A tryptophan on a helix near the C-terminus marked the site on this target, a TniQ family protein from Oligoflexus sp., possibly a single domain of it. A 93-residue minibinder was modelled against it. All structures and effects described here were predicted by a model, and none was checked by experiment.

Target: MSEGWPLHPTPYDHELLSQWIRRIAKVYGVSYYDFCQRVLGLDRIERLHLDYQPSEKTLDILSKGTRQPIELLRERNVTAQSHLIEKELEKGGSGDPELIWKITKNLAGEGWPLPI

Starting binder: SIKVHSKILYMEIQRIAKKLRKVSTLKKPELLEDGNLAIAALKFKSGDVTVTVLLLITLKGNEVLRIEREDSKEKKSIDFELNKDGSVTIKKN

Structure prediction before any mutation:
């Protein structure tokens, strides 16, 4: 079978799609903008919406290229991560503190740096 | 793009805080320094880890001020502030 892309860093836990794509682009020595346009086929509006409502086409390209399950990629946006926090908070005292903290920390950060 | 991301996080967290009205009665209301109605804390515990969501309760609804994580070794927090110019300040400790 054809393989995916030759180099692809694994996404960090709860990492947003744009954060992960920036790390992928860096590995290939191209700008985030160029990777989105040339590899993912995104226009400017689609790129700006990656962390809110990524298209299934975009997720499919990423899934096939990186060999990541598309189900996991669907959750790598602000809306999906916010809903995970919301579910835990609605449990009241039964909510999972580590999950609340980890997602909040990831959403508050710029993402995980890739050493170059 | 970091400023846009921070503002959206702030607004999502505040949207969630408005839904938590019924669980915000964990502490007795107190008069706040800025004249708001009360400060409340929601605590989530598992093992030695405690996460506290600190809420400002106002006549217009709840706002999250801070999410704090503490264990036996360290205490860290993320503080939220909407500035007058519409930008969001997120401080990590």
């Amino acid at each position: 079978m054809s393989e995916g892309w030759p180099l692809h860093p694994t996404p960090y836990d709860h990492e947003l799609l744009s954060q992960w794509i920036r790390r992928i682009a860096k590995v290939y020595g191209v700008s985030y903008y160029d990777f989105c346009q040339r590899v993912l086929g995104l226009d400017r509006i689609e790129r700006l919406h990656l962390d809110y409502q990524p298209s299934e086409k975009t997720l499919d390209i990423l899934s096939k290229g990186t060999r990541q399950p598309i189900e996991l990629l669907r959750e790598r946006n602000v809306t999906a991560q916010s809903h995970l926090i919301e579910k835990e908070l609605e449990k009241g005292g039964s909510g999972d503190p580590e999950l609340i903290w980890k997602i909040t920390k990831n959403l508050a950060g710029e993402g995980w740096p890739l050493p170059i | 793009s970091i400023k846009v991301h921070s503002k959206i996080l702030y607004m999502e967290i505040q949207r969630i805080a408005k839904k938590l009205r019924k669980v915000s009665t964990l502490k007795k209301p107190e008069l706040l320094e800025d004249g708001n109605l009360a400060i409340a804390a929601l605590k989530f515990k598992s093992g030695d880890v405690t996460v506290t969501v600190l809420l400002l309760i106002t006549l217009k609804g709840n706002e999250v001020l801070r999410i704090e994580r503490e264990d036996s070794k360290e205490k860290k927090s993320i503080d939220f502030e909407l500035n007058k110019d519409g930008s969001v300040t997120i401080k990590k400790n």

The binder's first helix lay along the target from Tyr52 to Leu89, while its sheet covered the stretch from Pro97 through Trp101 to Ala108. Each mutant was compared with the parent, the best design up to that point. Below, mutated residues belong to the binder and the residues they touch to the target.

The first mutant was E12L+S46E+S77G. Helix residue Glu12 had rested on Ser82, while in the sheet Ser46 met Pro97 and Ser77 grazed Trp101. The predicted effect was strongly negative. The model could not place the binder reliably, so no contacts were available to explain the loss.

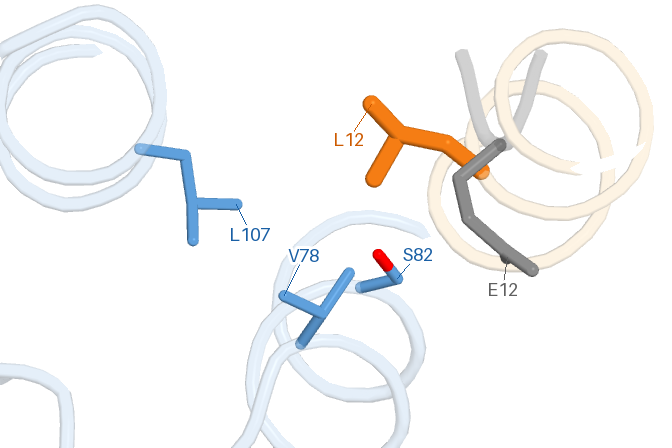
E12L laid onto the parent's pose near target Val78, Ser82 and Leu107, with the old side chain gray, the new one orange and target residues blue. These views use one predicted model apiece and draw its polar contacts as dashes; the text counts only contacts that most of the models share.

In V4I+L9F+L54K, only helix residue Leu9 had been in steady contact, with Leu107 and Ala108. A large predicted gain made this the parent. The pose shifted, and Phe9 lay against Tyr52, Val78, Leu107 and Trp112, while Ile4 brushed the target and Lys54 stayed clear. The larger ring probably filled this hydrophobic patch better, though it was not tested alone.

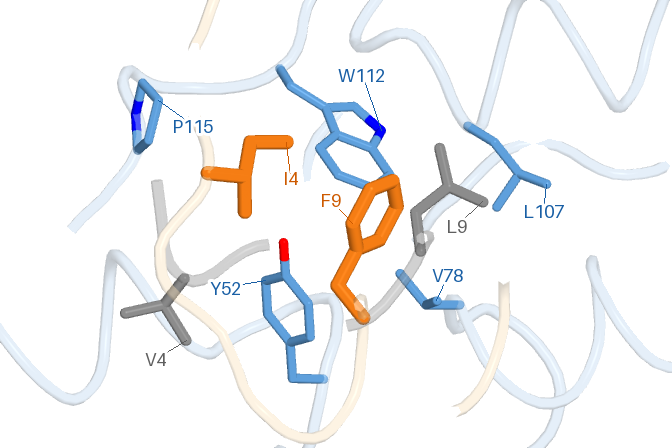
L9F and V4I with target Tyr52, Val78, Leu107 and Trp112.

H5Y+L59K replaced two loop residues without lasting target contacts. The calculation favored it, and it became the parent. Tyr5 only skimmed Ile116 and Lys59 touched nothing, so the contacts left the gain largely unexplained.

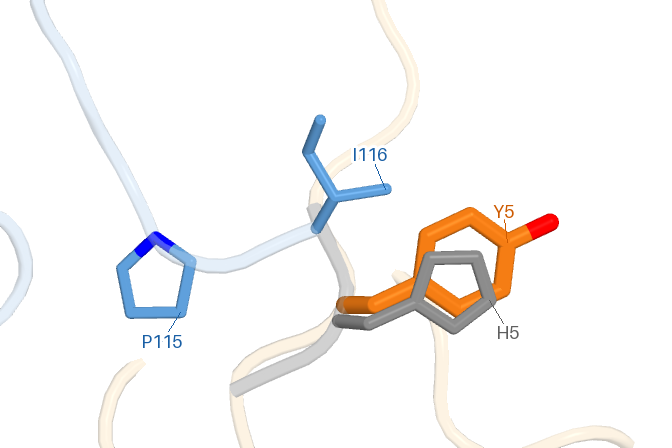
H5Y beside target Pro115 and Ile116.

F44L+R69D+K76R altered the sheet. Phe44 had spanned Glu88, Leu89, Gly93, Gly95, Pro97 and Ile100; Arg69 and Lys76 had leaned on Trp101, and Arg69 also formed a salt bridge with Glu98. The prediction hardly moved. Leu44 kept Gly95, Pro97 and Ile100, and Arg76 stayed on Trp101. Asp69 hydrogen-bonded to that tryptophan, perhaps offsetting the lost bridge.

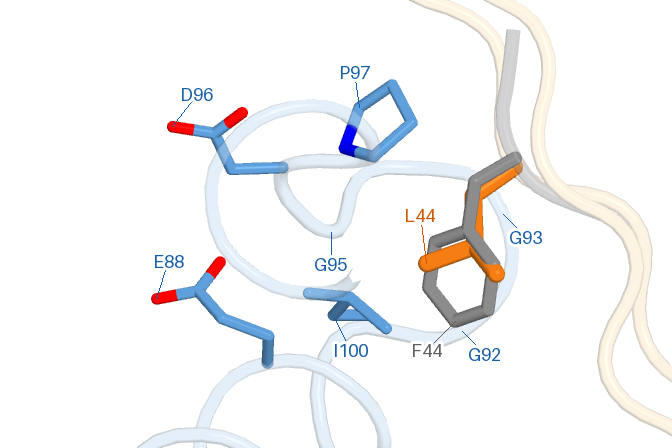
F44L among target Glu88, Gly95, Pro97 and Ile100.

Before E12A+K76Y+I90Y, Glu12 had touched Val78, Thr79 and Ser82, hydrogen-bonding to Thr79 but sitting near the like charge of Glu86. Lys76 had met Trp101, and strand residue Ile90 had met Ala108. The calculated effect was neutral. Ala12 made little contact, Tyr76 stayed on Trp101, and Tyr90 hydrogen-bonded to the Ala108 backbone. Losing the glutamate's bond may have been balanced by losing its repulsion.

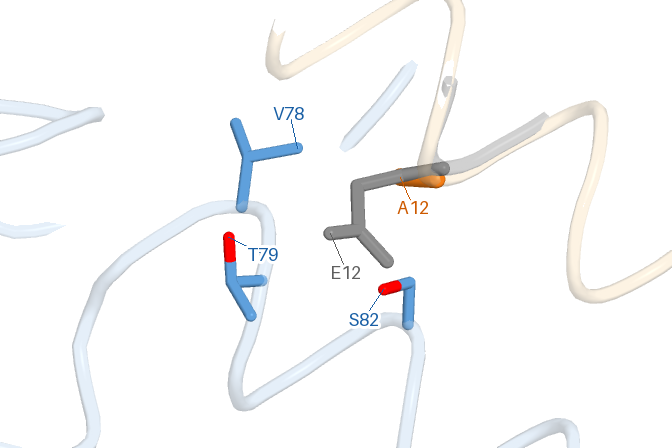
E12A facing target Val78, Thr79 and Ser82.

S46G+R69H removed the serine on Pro97 and the arginine on Glu98 and Trp101. Neither gain nor loss was predicted. Gly46 barely reached Pro97, and His69 kept Trp101 without the salt bridge, which therefore seemed dispensable.

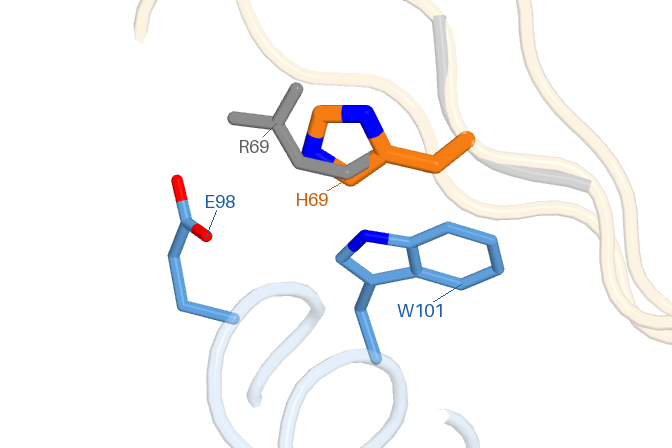
R69H with target Glu98 and Trp101.

E12P+I16L changed two helix residues, the glutamate bonded to Thr79 and the isoleucine seated on Ser82 and Ile85. It was disfavored by the calculation. Pro12 retained only Val78, Leu16 added Glu86, and the binder's Phe9 lost Leu107. Proline lacks the amide hydrogen that a helix uses and may have distorted this one, although the leucine could also have contributed.

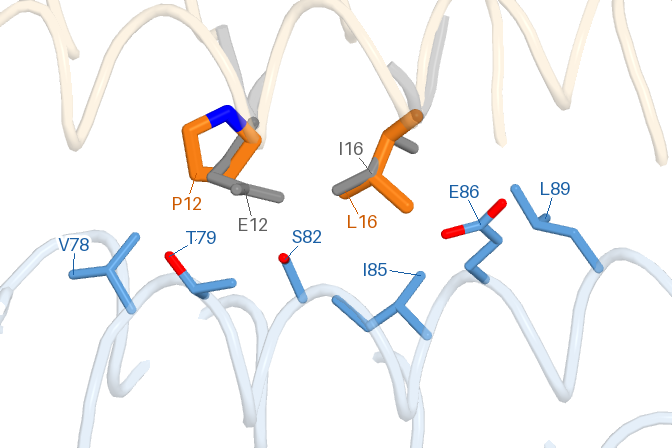
E12P and I16L along target Val78, Ser82, Ile85 and Glu86.

In R15K+K45V, helix residue Arg15 had formed a salt bridge with Glu86, and strand residue Lys45 had grazed Gly93 and Pro97. The predicted result matched the parent's. Lys15 and Val45 only brushed Glu86 and Pro97, respectively, suggesting that this bridge also added little.

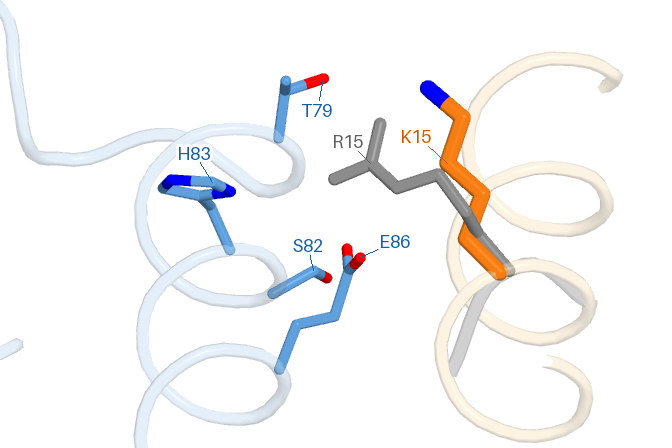
R15K near target Ser82, His83 and Glu86.

I4L+Y5F+K19L involved Ile4 on Leu114, Tyr5 near Ile116, and helix residue Lys19, which lay on Leu89 and paired with Glu90. No clear change was computed. Leu4 moved to Trp112, Phe5 met Pro115, and Leu19 covered Glu86, Leu89 and Glu90. Nonpolar packing may have stood in for the charge pair.

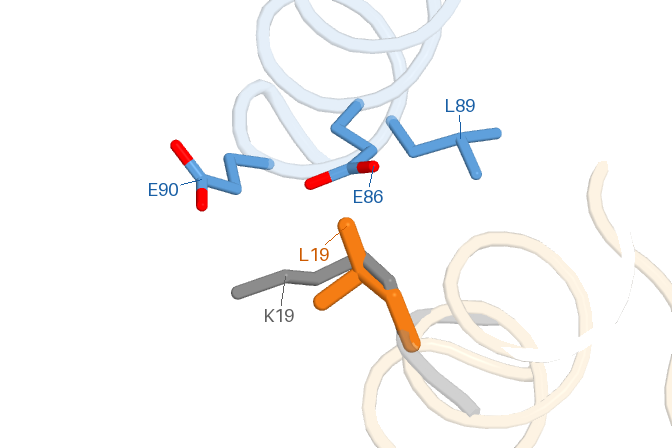
K19L against target Glu86, Leu89 and Glu90.

For F9Q+E68S+K92R, Phe9 had been nestled among Tyr52, Val78 and Leu107. In the sheet, Glu68 had skimmed Trp101, while Lys92 touched Glu110 and hydrogen-bonded to the Ala108 backbone. A predicted loss followed. Ser68 remained marginal, and Arg92 kept the bond and added a salt bridge to Glu110. Gln9 bonded to the Leu107 backbone but gave up the ring's hydrophobic packing, the likeliest cause.

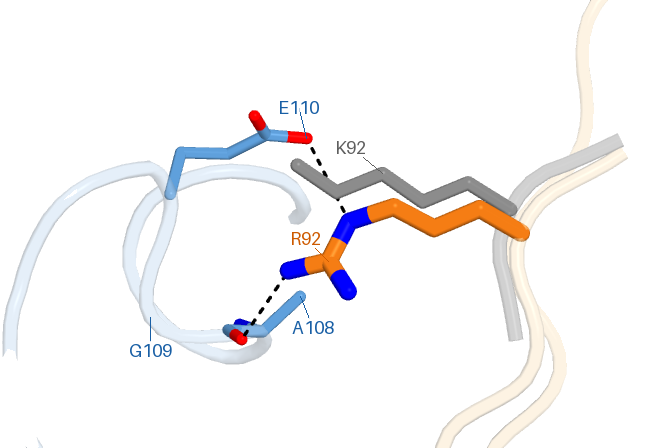
K92R beside target Ala108, Gly109 and Glu110.

I4E+K45P replaced the first-strand isoleucine on Leu114 and the lysine near Gly93 and Pro97. The calculation was indifferent. Glu4 had no stable partner and Pro45 just reached Gly93, so both positions appeared peripheral.

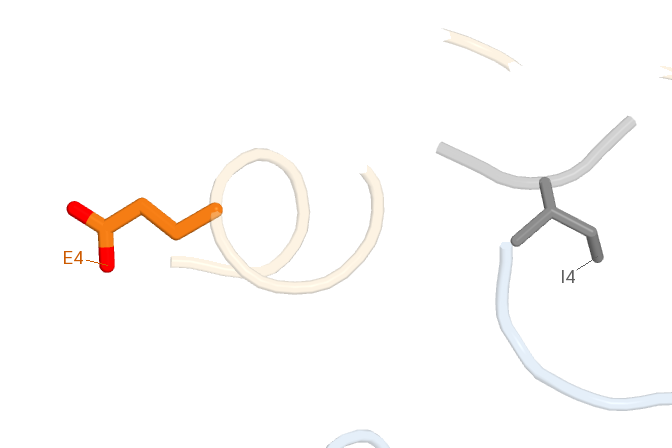
Close-up of I4E in the binder.

I16A+L20Y+K45H took Ile16 from Ser82 and Ile85, along with its helix neighbor Leu20, which grazed Leu89, and the marginal Lys45. Here the predicted effect was sharply negative. Tyr20 settled on Leu89, but Ala16 and His45 made only glancing contacts, and the binder's Glu12 lost Val78 and its bond to Thr79. Shrinking one helix residue while enlarging the next on that face may have spoiled the fit.

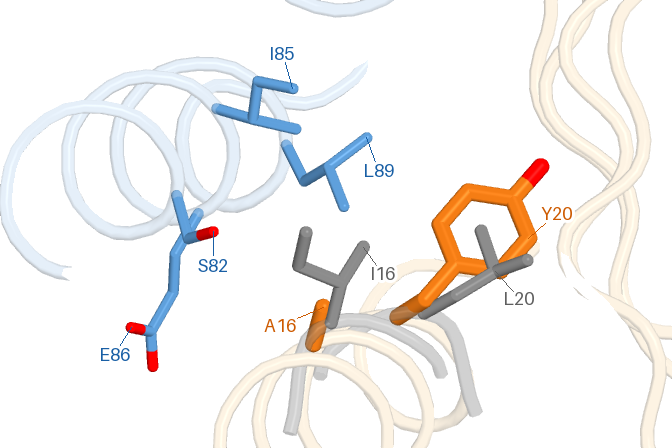
I16A and L20Y opposite target Ser82, Ile85 and Leu89.

I16M+S77L changed the same isoleucine on Ser82 and Ile85, plus the serine at the edge of Trp101. The calculation strongly disfavored it. The pose shifted, neither new residue held a contact, and the binder's Phe9 left Val78 and Leu107. With leucine, alanine and methionine all appearing in predicted losses, isoleucine's branched shape seemed to suit position 16, though every case included other mutations.

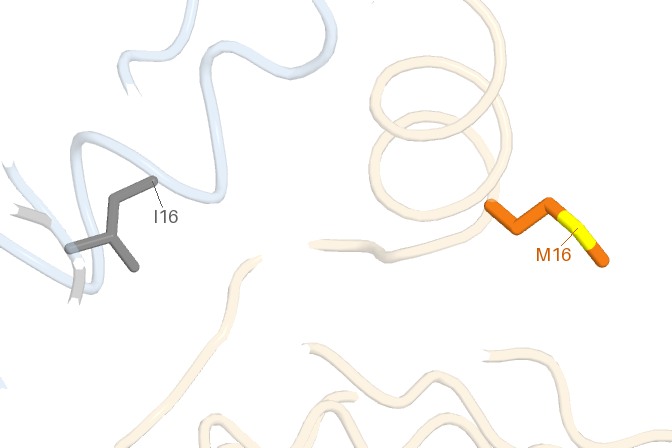
Close-up of I16M in the binder.

F9W+I67A altered the ring on Tyr52, Val78 and Leu107 and the strand isoleucine on Trp101 and Thr104. The outcome was a large predicted loss. Trp9 kept those partners, added Trp112 and Pro115, and bonded to the Leu107 backbone, while Ala67 still touched both of its neighbors. The contacts did not explain the loss; the indole may have been too bulky, or the alanine too small to support the packing around Trp101.

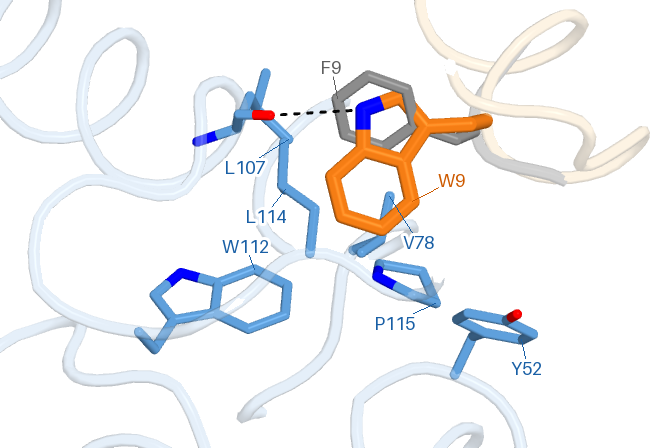
F9W among target Tyr52, Val78, Leu107 and Trp112.

In I8L+I78S, helix residue Ile8 had rested on Tyr52 and Gln53, and strand residue Ile78 on Trp101, Thr104, Lys105 and Ala108. This pair was heavily disfavored in the prediction. Leu8 kept Tyr52 and reached His49, whereas Ser78 scarcely touched the target, and the binder's Lys92 lost its bond to Ala108. A small polar residue in the middle of this nonpolar contact was the more plausible cause.

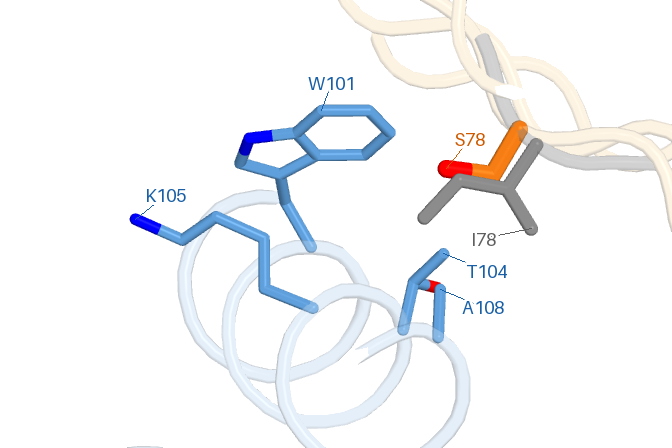
I78S over target Trp101, Thr104, Lys105 and Ala108.

Y5R+F44L replaced the tyrosine near Ile116 and the phenylalanine reaching from Glu88 to Ile100. The predicted effect was negligible. Arg5 skimmed Ile116, and Leu44 again held Gly95, Pro97 and Ile100, which was apparently enough.

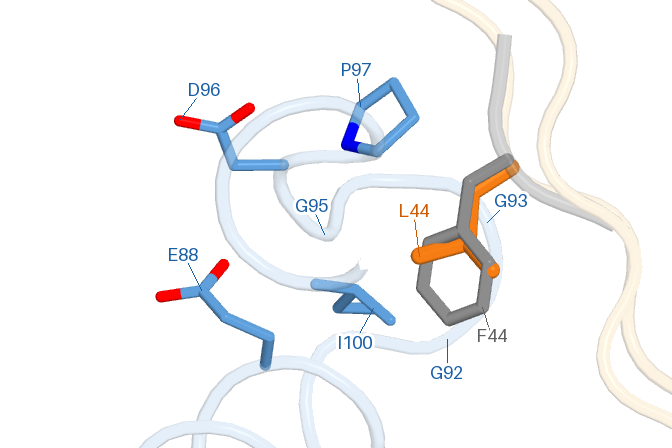
F44L with target Gly95, Pro97 and Ile100.

S1E+E12Q+K76E changed the noncontacting N-terminal serine, the glutamate on Val78, Thr79 and Ser82, and the lysine on Trp101. It came out level in the calculation. Glu1 stayed free, Gln12 kept the packing without the hydrogen bond or repulsion, and Glu76 remained on Trp101. Charge seemed unimportant at position 76.

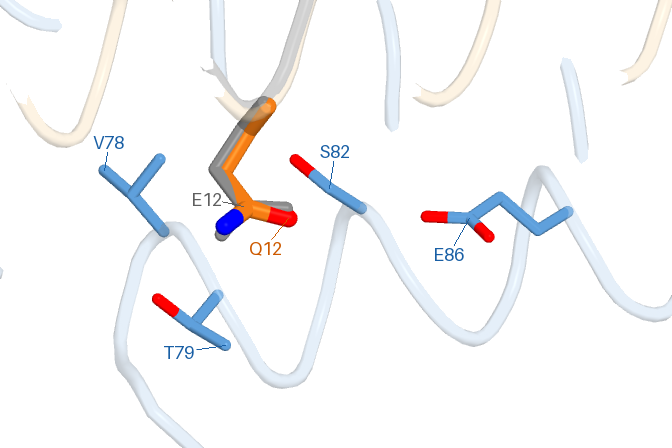
E12Q near target Val78, Thr79, Ser82 and Glu86.

L42F+V53A+S77E affected sheet residues that had touched Gly92, Leu89 and, faintly, Trp101, respectively. No net effect was predicted. Phe42 extended to Gly93, Ala53 lost contact, and Glu77 remained marginal. The valine's contact was probably minor, or was compensated by the new ring.

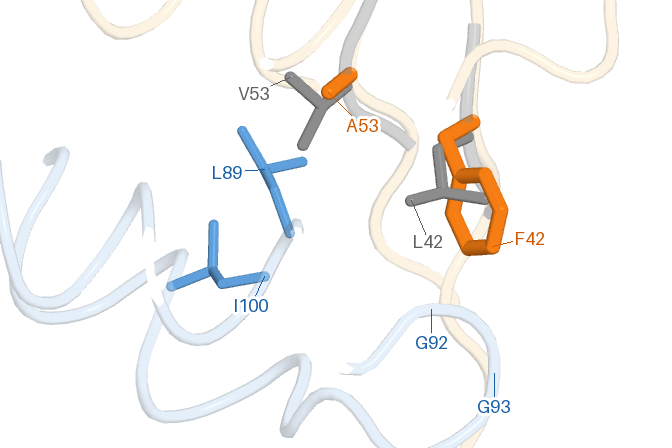
L42F and V53A near target Leu89, Gly92 and Gly93.

In Y5R+I57K, Tyr5 had brushed Ile116, and strand residue Ile57 had no regular partner. The computed standing was unchanged. Arg5 brushed the same residue and Lys57 made no steady contact, so an aromatic ring at position 5 appeared unnecessary.

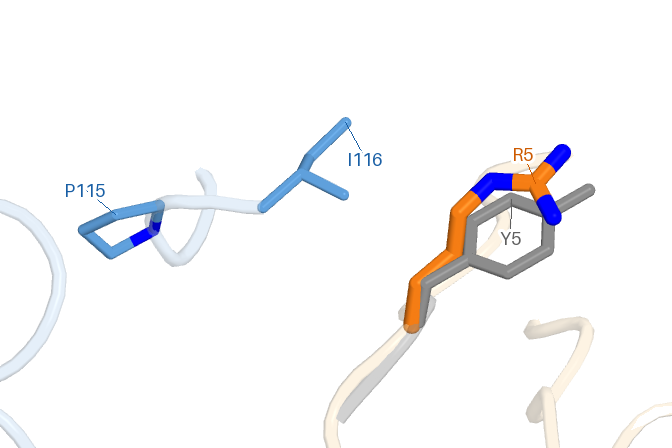
Y5R beside target Pro115 and Ile116.

The best design overall carried V4I+H5Y+L9F+L54K+L59K. It represented a large predicted gain over the start, and its interface was modelled with confidence.

Final binder: SIKIYSKIFYMEIQRIAKKLRKVSTLKKPELLEDGNLAIAALKFKSGDVTVTVKLLITKKGNEVLRIEREDSKEKKSIDFELNKDGSVTIKKN

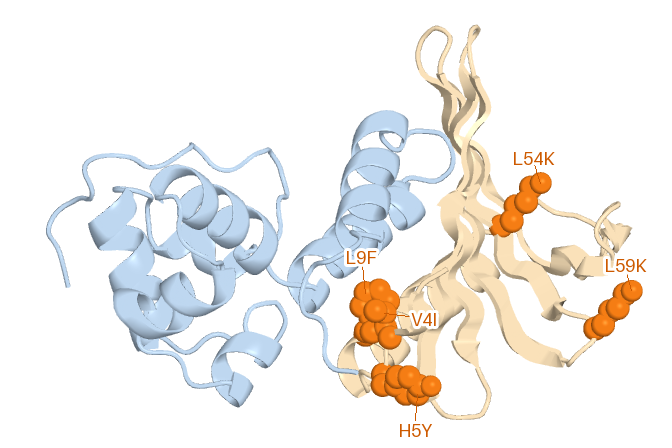
The final complex, with the target pale blue, the binder pale orange and the side chains that differ from the start shown as orange spheres.

The predictions favored well-fitted hydrophobic side chains on both the binder's helix and its sheet, although no mutation was tested alone. On the helix, that meant phenylalanine at position 9 against target Tyr52, Val78 and Leu107, and isoleucine at 16 against target Ser82 and Ile85. On the sheet, it meant isoleucines at 67 and 78 over target Trp101 and Thr104, with phenylalanine or leucine at 44 on target Pro97 and Ile100.

The salt bridges from binder positions 15, 19 and 69 appeared optional, and positions 4, 5 and 76 accepted varied chemistry. The calculation argued against proline at 12, glutamine or tryptophan at 9, replacing the isoleucine at 16, and small residues at 67 or 78.